A surface crowded with aspartate and arginine is an awkward place to bind. Charged groups are well served by water, and a binder that covers them has to repay the lost solvation. The Type IV secretion protein Rhs from Pseudomonadota poses this problem across a run of strands and loops, where charges mingle with tyrosine, glycine and histidine.

The target sequence, which may be one domain of the protein: MPRALFLLCLLLAGLPVQAEQRHYDDSGRYLGRTDDDGRAYDSSGRYTGRTDADGRQYDASGRYTGRTDDDGRRYDDSGRYVGRQDQDGRHYDDSGRYQGRTDPDGRHYDASGRYDGRSDD

The starting binder, a nanobody: QVQLVESGGGLVQPGGSLRLSCAASGFFSSNSWFNWVRQPPGKGLEWVSGINGDGGFKTYADSVEGRFTIIRDNDKKMVYLQMTSLKTEDTAVYYCAKDYYSSFGFGPGSLSAVSEGQGTQVTVSS

Predicted structure:
Amino acid sequence: MPRALFLLCLLLAGLPVQAEQRHYDDSGRYLGRTDDDGRAYDSSGRYTGRTDADGRQYDASGRYTGRTDDDGRRYDDSGRYVGRQDQDGRHYDDSGRYQGRTDPDGRHYDASGRYDGRSDD
Amino acid sequence: QVQLVESGGGLVQPGGSLRLSCAASGFFSSNSWFNWVRQPPGKGLEWVSGINGDGGFKTYADSVEGRFTIIRDNDKKMVYLQMTSLKTEDTAVYYCAKDYYSSFGFGPGSLSAVSEGQGTQVTVSS
Repeated sequence: MPRALFLLCLLLAGLPVQAEQRHYDDSGRYLGRTDDDGRAYDSSGRYTGRTDADGRQYDASGRYTGRTDDDGRRYDDSGRYVGRQDQDGRHYDDSGRYQGRTDPDGRHYDASGRYDGRSDD
Repeated sequence: QVQLVESGGGLVQPGGSLRLSCAASGFFSSNSWFNWVRQPPGKGLEWVSGINGDGGFKTYADSVEGRFTIIRDNDKKMVYLQMTSLKTEDTAVYYCAKDYYSSFGFGPGSLSAVSEGQGTQVTVSS
């Protein structure tokens, strides 16, 4: 797997998290973090949920909220397809419309190409 | 940067209705999922409902499906939660949350980049 795709799979797709990620908005404001066990915390340090090694996501109460498969496809808690991320870091919604991208350095851009934040390890 | 302000909470009796509002500012919301999450007394955050950028895709936690409706108005930069048939277990602080990275596959239940508001208290009591 290309090094850039591997990084994106770790950061965004609900894949196994091997390293802590810190998330920031387009102004550099801290939004929260995802730790190496896949647990997520908001900017105030409140636990918000987790992603397991199989890409399944759960909220802070342990309720299943959806999953991302190995091909970067995302599904909600009822199994409905909600979108995907391809190997080049591009994101698409359930109808195949381009929604933005994440570059290999963890920078996020929206569908118009505007910088939308970043995730650092 | 986005700012989210929740309102519309209050004290209601079981079986009652409330409509929560989330006013968003400072960002283009047509590409982003919005969520309602809640924190019951003494418990962690739990996801309630989500809506995609154009409003064509809505999802609900099993505990609220059929009773709550999520609505978005992109022209007014508003997201709403219409709650009916309220139960005492719906008592919580409710937060509106923007998924900053929903265009990158963060959909309902992704809370890793949740923006925070101050929340609005809903109390359902006899």

Residues are numbered sequentially along each chain, without an antibody numbering scheme. All structures and outcomes here are computed, and none has been checked by experiment. Each step mutates the running best and is compared with it.

## Step 1: L111T

The binder's Leu111 only grazes target Ala40. With L111T, the modelled interface deteriorates, and no reliable pose emerges. Threonine is shorter and more polar, so lost hydrophobic surface may matter, although such a faint contact explains little.

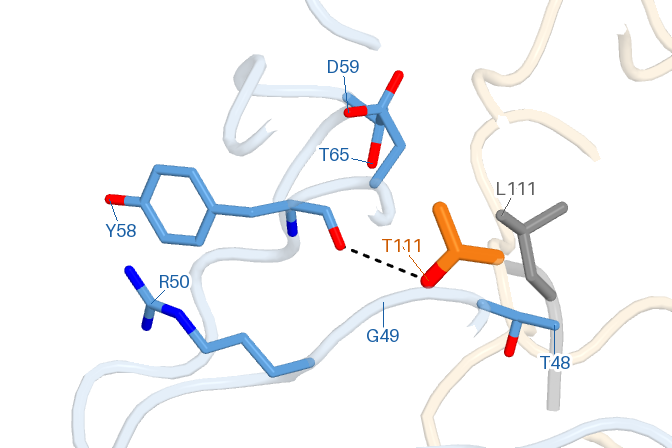
L111T near target Thr48, Gly49 and Thr65, with the old side chain gray, the new one orange and target residues blue. In every panel, a dashed line is a polar contact in that particular model; the text counts only contacts that most of the models share.

## Step 2: Y101F

Y101F removes the hydroxyl from the binder's Tyr101, which rests against target His23 and His108. The modelled interface improves, and the mutation is carried forward. Phe101 keeps both histidines and adds target Leu31 and Gly117. Without a polar tip to accommodate, the ring probably settles more easily into this patch.

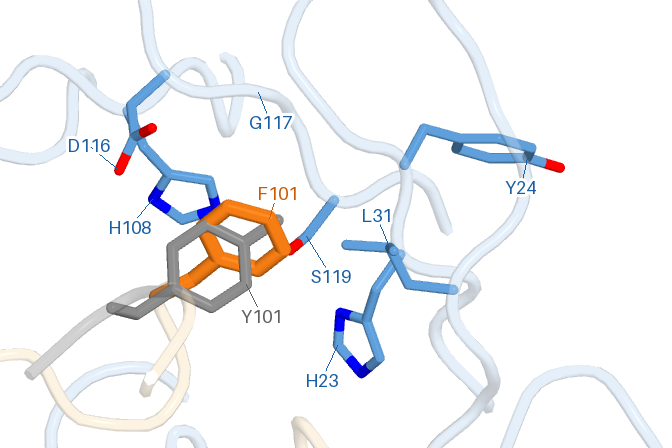
Y101F among target His23, Leu31, His108 and Gly117.

## Step 3: F57E+L111E

This pair puts acids in place of the binder's Phe57, which lies against target Arg80, Tyr81, Val82 and Asp94, and Leu111, which now has no stable partner. The modelled interface deteriorates sharply, leaving no trustworthy pose. Trading a packed ring for a negative charge near Asp94 is a plausible cause, but either mutation could contribute.

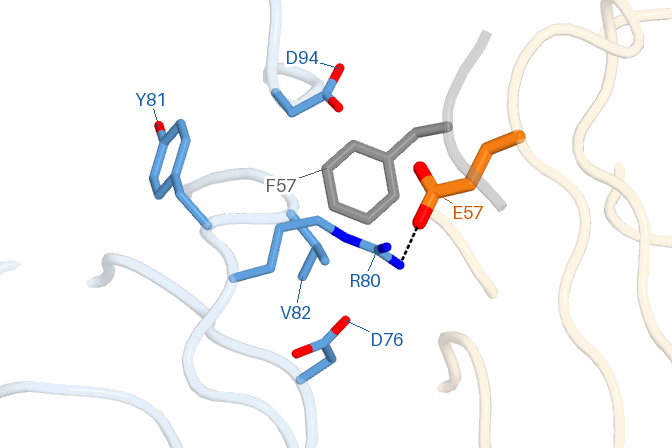
F57E beside target Arg80, Tyr81, Val82 and Asp94.

## Step 4: T59P+G109S

In the binder, Thr59 leans on target Asp76, while Gly109 brushes target Gln57 and Arg74. After T59P+G109S, the modelled interface deteriorates.

Ser109 gains a hydrogen bond to Gln57, but Pro59 holds no lasting contact. Binder Trp33 also leaves target Val82, and binder Trp47 and Lys58 lose backbone hydrogen bonds to target Asp59 and Arg80. Proline may distort its strand, though the serine could share responsibility.

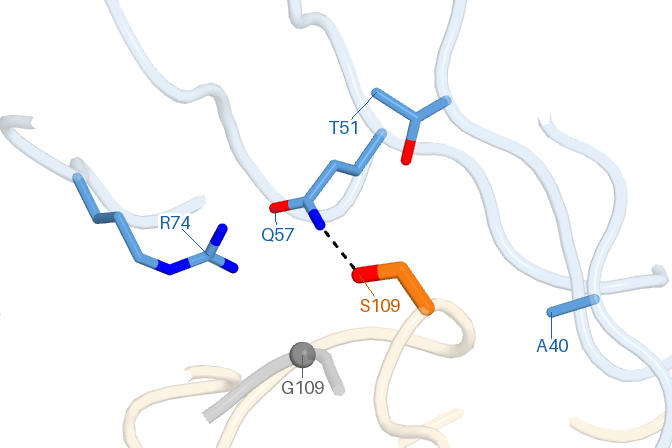
G109S near target Gln57 and Arg74, with the old binder overlaid on the new pose.

## Step 5: L111N

L111N swaps the binder's Leu111, still without a steady target contact, for a polar amide of similar size. The result is a large deterioration of the modelled interface, with no dependable pose. Contacts do not account for this, but together with L111T it suggests that the loop needs a hydrophobic residue here, perhaps to hold its shape.

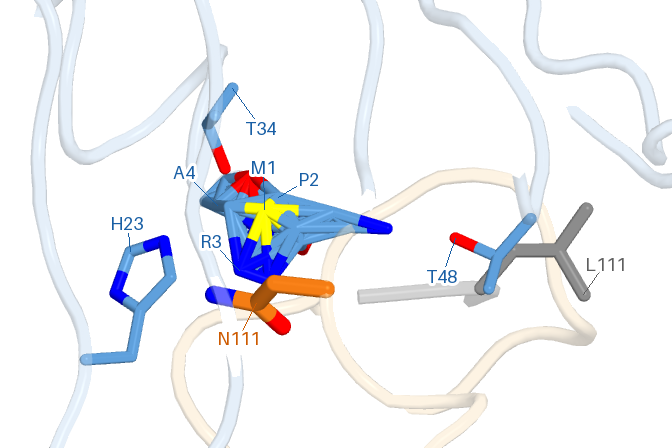
L111N overlaid on the earlier pose, near target His23, Thr34 and Thr48.

## Step 6: G109R

G109R gives a long, positive side chain to the binder's Gly109, which lightly touches target Gln57 and Arg74. The modelled interface deteriorates severely, and the binder cannot be placed with confidence. Crowding, repulsion from Arg74 and the loss of glycine's backbone freedom are all possible reasons.

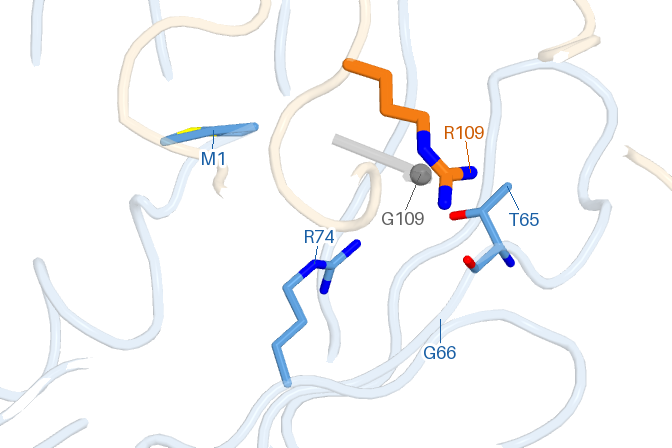
G109R overlaid on the earlier pose, near target Thr65 and Arg74.

## Step 7: S102P+S110L

Two binder serines change: Ser102, with no consistent partner, and Ser110, at the edge of target Gln57 and Arg74. Here the modelled interface deteriorates. Pro102 meets target His91, while Leu110 only skims target Ala40, Thr48 and Gln57. That modest packing may not repay a stiffer loop and the loss of both hydroxyls.

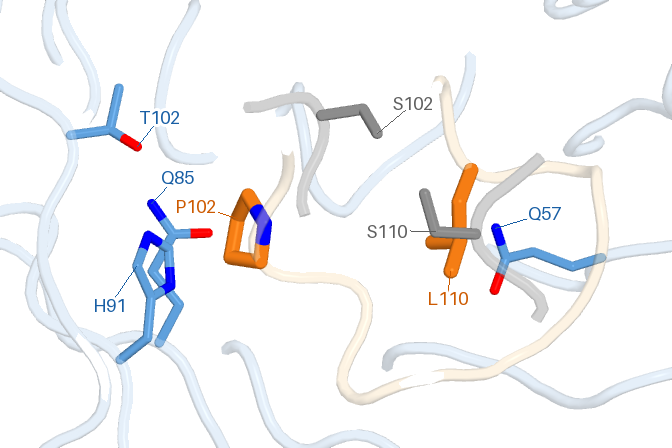
S102P+S110L near target Gln57 and His91, with the old binder overlaid on the new pose.

## Step 8: F57L+K98S

The binder's Phe57 covers target Arg80, Tyr81, Val82 and Asp94, and its Lys98 forms a salt bridge with target Asp116. F57L+K98S makes the modelled interface deteriorate greatly, and no convincing pose remains. Leucine lacks the ring's flat face and serine cannot form the charge pair, so either loss might be responsible.

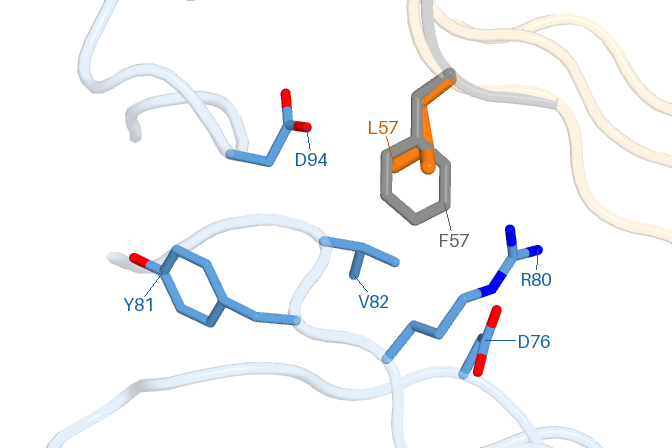
F57L overlaid on the earlier pose, beside target Arg80, Tyr81, Val82 and Asp94.

## Step 9: S112V

S112V places a branched, nonpolar side chain at the binder's Ser112, which makes no sustained target contact. The modelled interface improves, so Val112 joins Phe101 in the running best.

The valine just reaches target Leu31. Elsewhere, binder Gln1 gains a hydrogen bond to target Ser27, and binder Phe106 comes off target Arg74. A little hydrophobic cover for Leu31 may help, but the contact is too light to settle the matter.

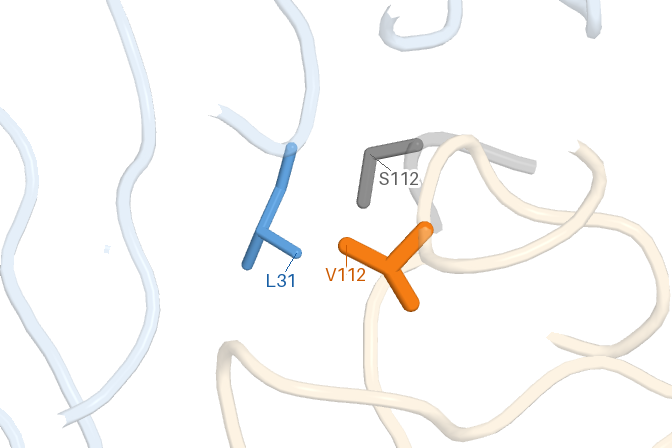
S112V beside target Leu31, with the old binder overlaid on the new pose.

## Step 10: F57S+G105R

This step replaces the binder's Phe57, still seated on the patch around target Tyr81, and Gly105, which grazes target Gln57 and Arg74. A steep deterioration of the modelled interface follows.

Ser57 hydrogen-bonds to target Asp94 but gives up the ring's packing, and Arg105 brings its positive charge close to Arg74. Both effects look costly, and new contacts from binder Asn31 and Asp62 apparently cannot compensate.

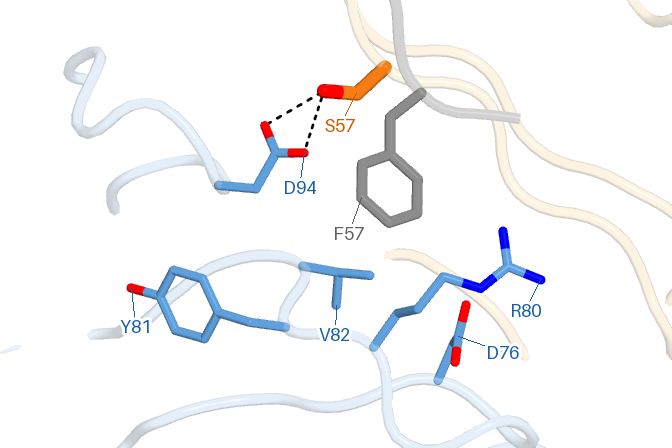
F57S beside target Arg80, Tyr81, Val82 and Asp94.

## Step 11: F27W

F27W enlarges the binder's Phe27, a ring resting on target Arg114. The modelled interface is essentially unchanged, and the mutation is not kept. Trp27 retains that packing and adds a hydrogen bond to target Asp110, while binder Leu45 loses a backbone hydrogen bond to target Ser61. Gains and losses may simply cancel.

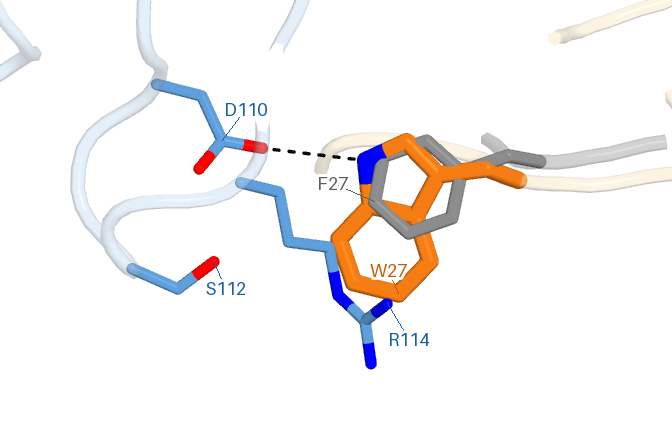
F27W near target Asp110 and Arg114.

## Step 12: V112W

The binder's Val112, in light contact with target Leu31, becomes a much bulkier tryptophan. The modelled interface holds about level, so valine stays. Trp112 lies against target His23 and hydrogen-bonds to target Thr34, but binder Leu45 loses backbone pairing with target Ala60 and Ser61. The position seems to accept bulk without profiting from it.

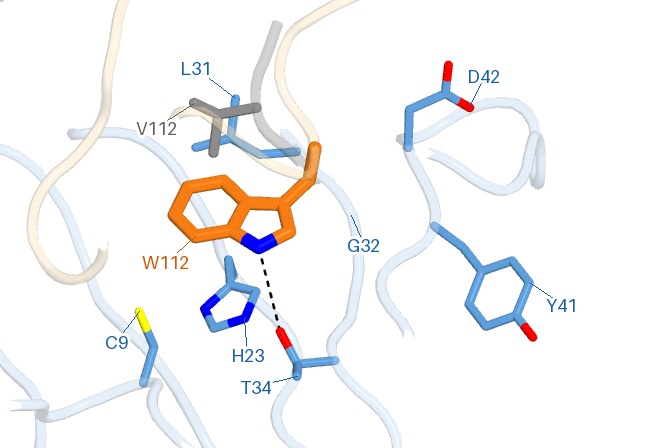
V112W near target His23, Leu31 and Thr34.

## Step 13: F101T

F101T removes the ring from the binder's Phe101, whose partner in the current model is target His108. It makes little difference to the modelled interface, and phenylalanine is retained. Thr101 also sits against His108, which suggests that this contact does not require an aromatic residue.

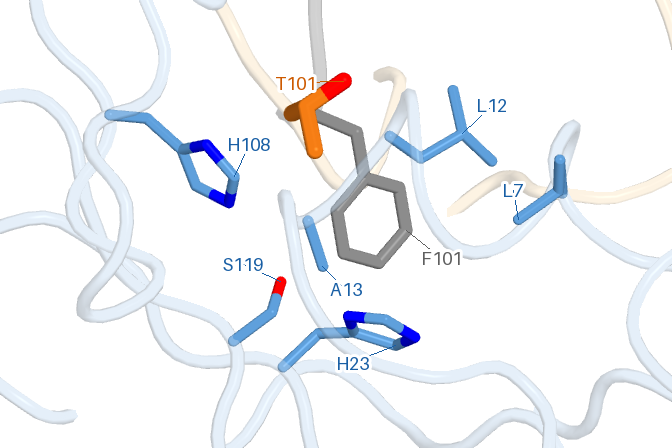
F101T beside target His23, His108 and Ser119.

## Step 14: F27Q+L111F

The binder's Phe27 rests on target Arg114, and its Leu111 now touches target His23. With F27Q+L111F, the modelled interface improves, and both mutations enter the running best.

Phe111 spreads across target His23, Leu31, Gly32 and Arg33, whereas Gln27 only brushes target Asp26, Asp110 and Arg114. Binder Ser102 also gains a hydrogen bond to the backbone of target Gln99. A flat ring plausibly suits the space over Gly32, which has no side chain, but neither mutation is tested alone.

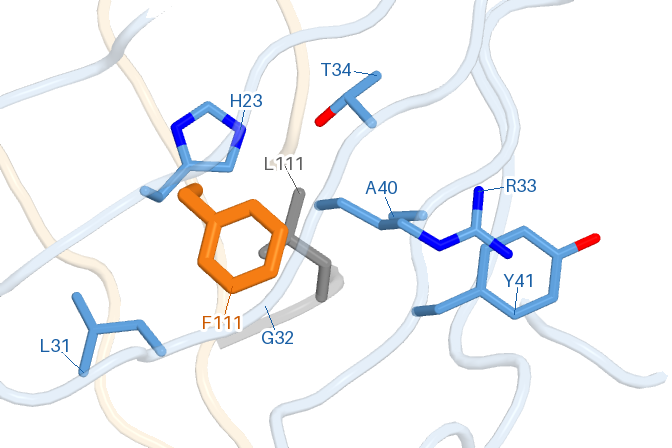
L111F by target His23, Leu31, Gly32 and Arg33, with the old binder overlaid on the new pose.

## Step 15: F101N

In this running best, the binder's Phe101 again contacts target His23, Leu31, His108 and Gly117. On changing it to asparagine, the modelled interface deteriorates. Asn101 exchanges that packing for a hydrogen bond to target His91. Since threonine keeps His108 and is tolerated, losing that contact may matter more than losing the ring, though the two are tested in different backgrounds.

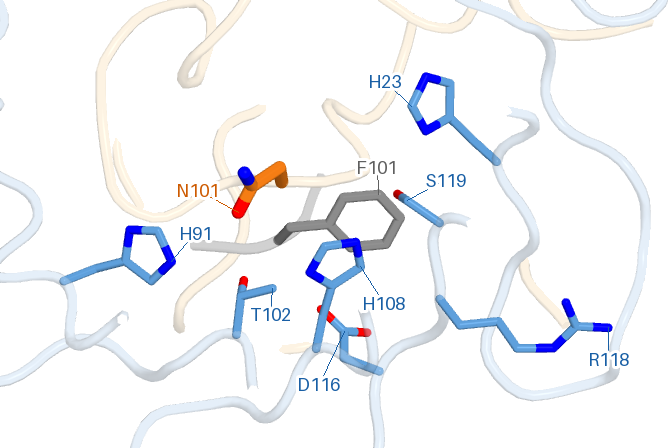
F101N among target His23, His91 and His108.

## Step 16: Y100N+S110G

The binder's Tyr100 lies against target Asp25 and Leu31, and its Ser110 now hydrogen-bonds to target Arg74. Under Y100N+S110G, the modelled interface deteriorates heavily.

Asn100 keeps only Leu31, and Gly110 merely skims target Gln57. The pose shifts, costing binder Trp47 its packing against target Asp59 and Asp77. The ring, the serine hydroxyl or both probably help to hold the binder in register.

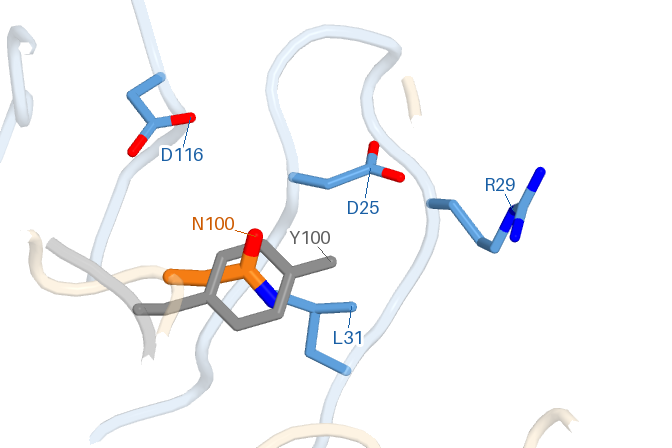
Y100N near target Asp25, Arg29 and Leu31.

## The best design

The overall best comes from step 14 and carries F27Q+Y101F+L111F+S112V. Its modelled interface is greatly improved over the start and is predicted with confidence.

Its sequence: QVQLVESGGGLVQPGGSLRLSCAASGQFSSNSWFNWVRQPPGKGLEWVSGINGDGGFKTYADSVEGRFTIIRDNDKKMVYLQMTSLKTEDTAVYYCAKDYFSSFGFGPGSFVAVSEGQGTQVTVSS

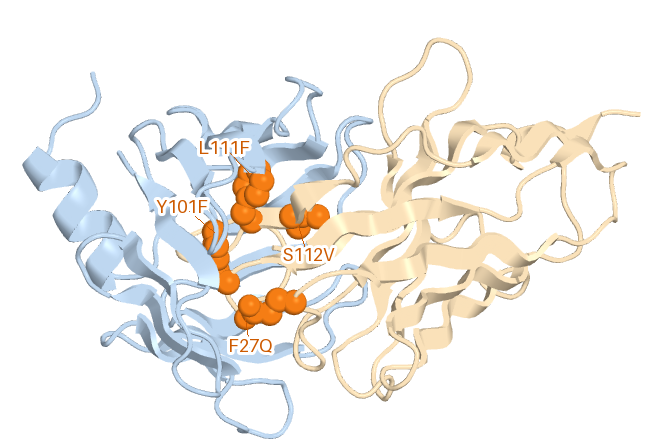
The whole final complex, with the target pale blue, the binder pale orange and side chains that differ from the start as orange spheres.

## What this target wants

The predictions favor aromatic rings laid over this charged surface. Binder Phe57 covers target Arg80, Tyr81, Val82 and Asp94, while binder Tyr100, Phe101 and Phe111 gather around target Leu31. The case for rings at 57, 100 and 111 rests on paired mutations, but single mutations support keeping 111 hydrophobic. Binder position 101 fares best with phenylalanine or threonine against target His108, and 112 with a nonpolar residue, for which valine is enough. Position 27 appears permissive.

Around that packing, the favored design keeps its polar links. Binder Leu45, Trp47 and Lys58 make backbone hydrogen bonds to target Ser61, Asp59 and Arg80, and binder Asp54 and Glu116 form salt bridges with target Arg97 and Arg29. Near target Arg74, the models prefer the binder's small Gly105, Gly109 and Ser110.

The predictions argue against arginine beside Arg74, polar residues at binder position 111 and, less certainly, proline at 59 or 102. They also give no support to trading broad packing for a lone hydrogen bond.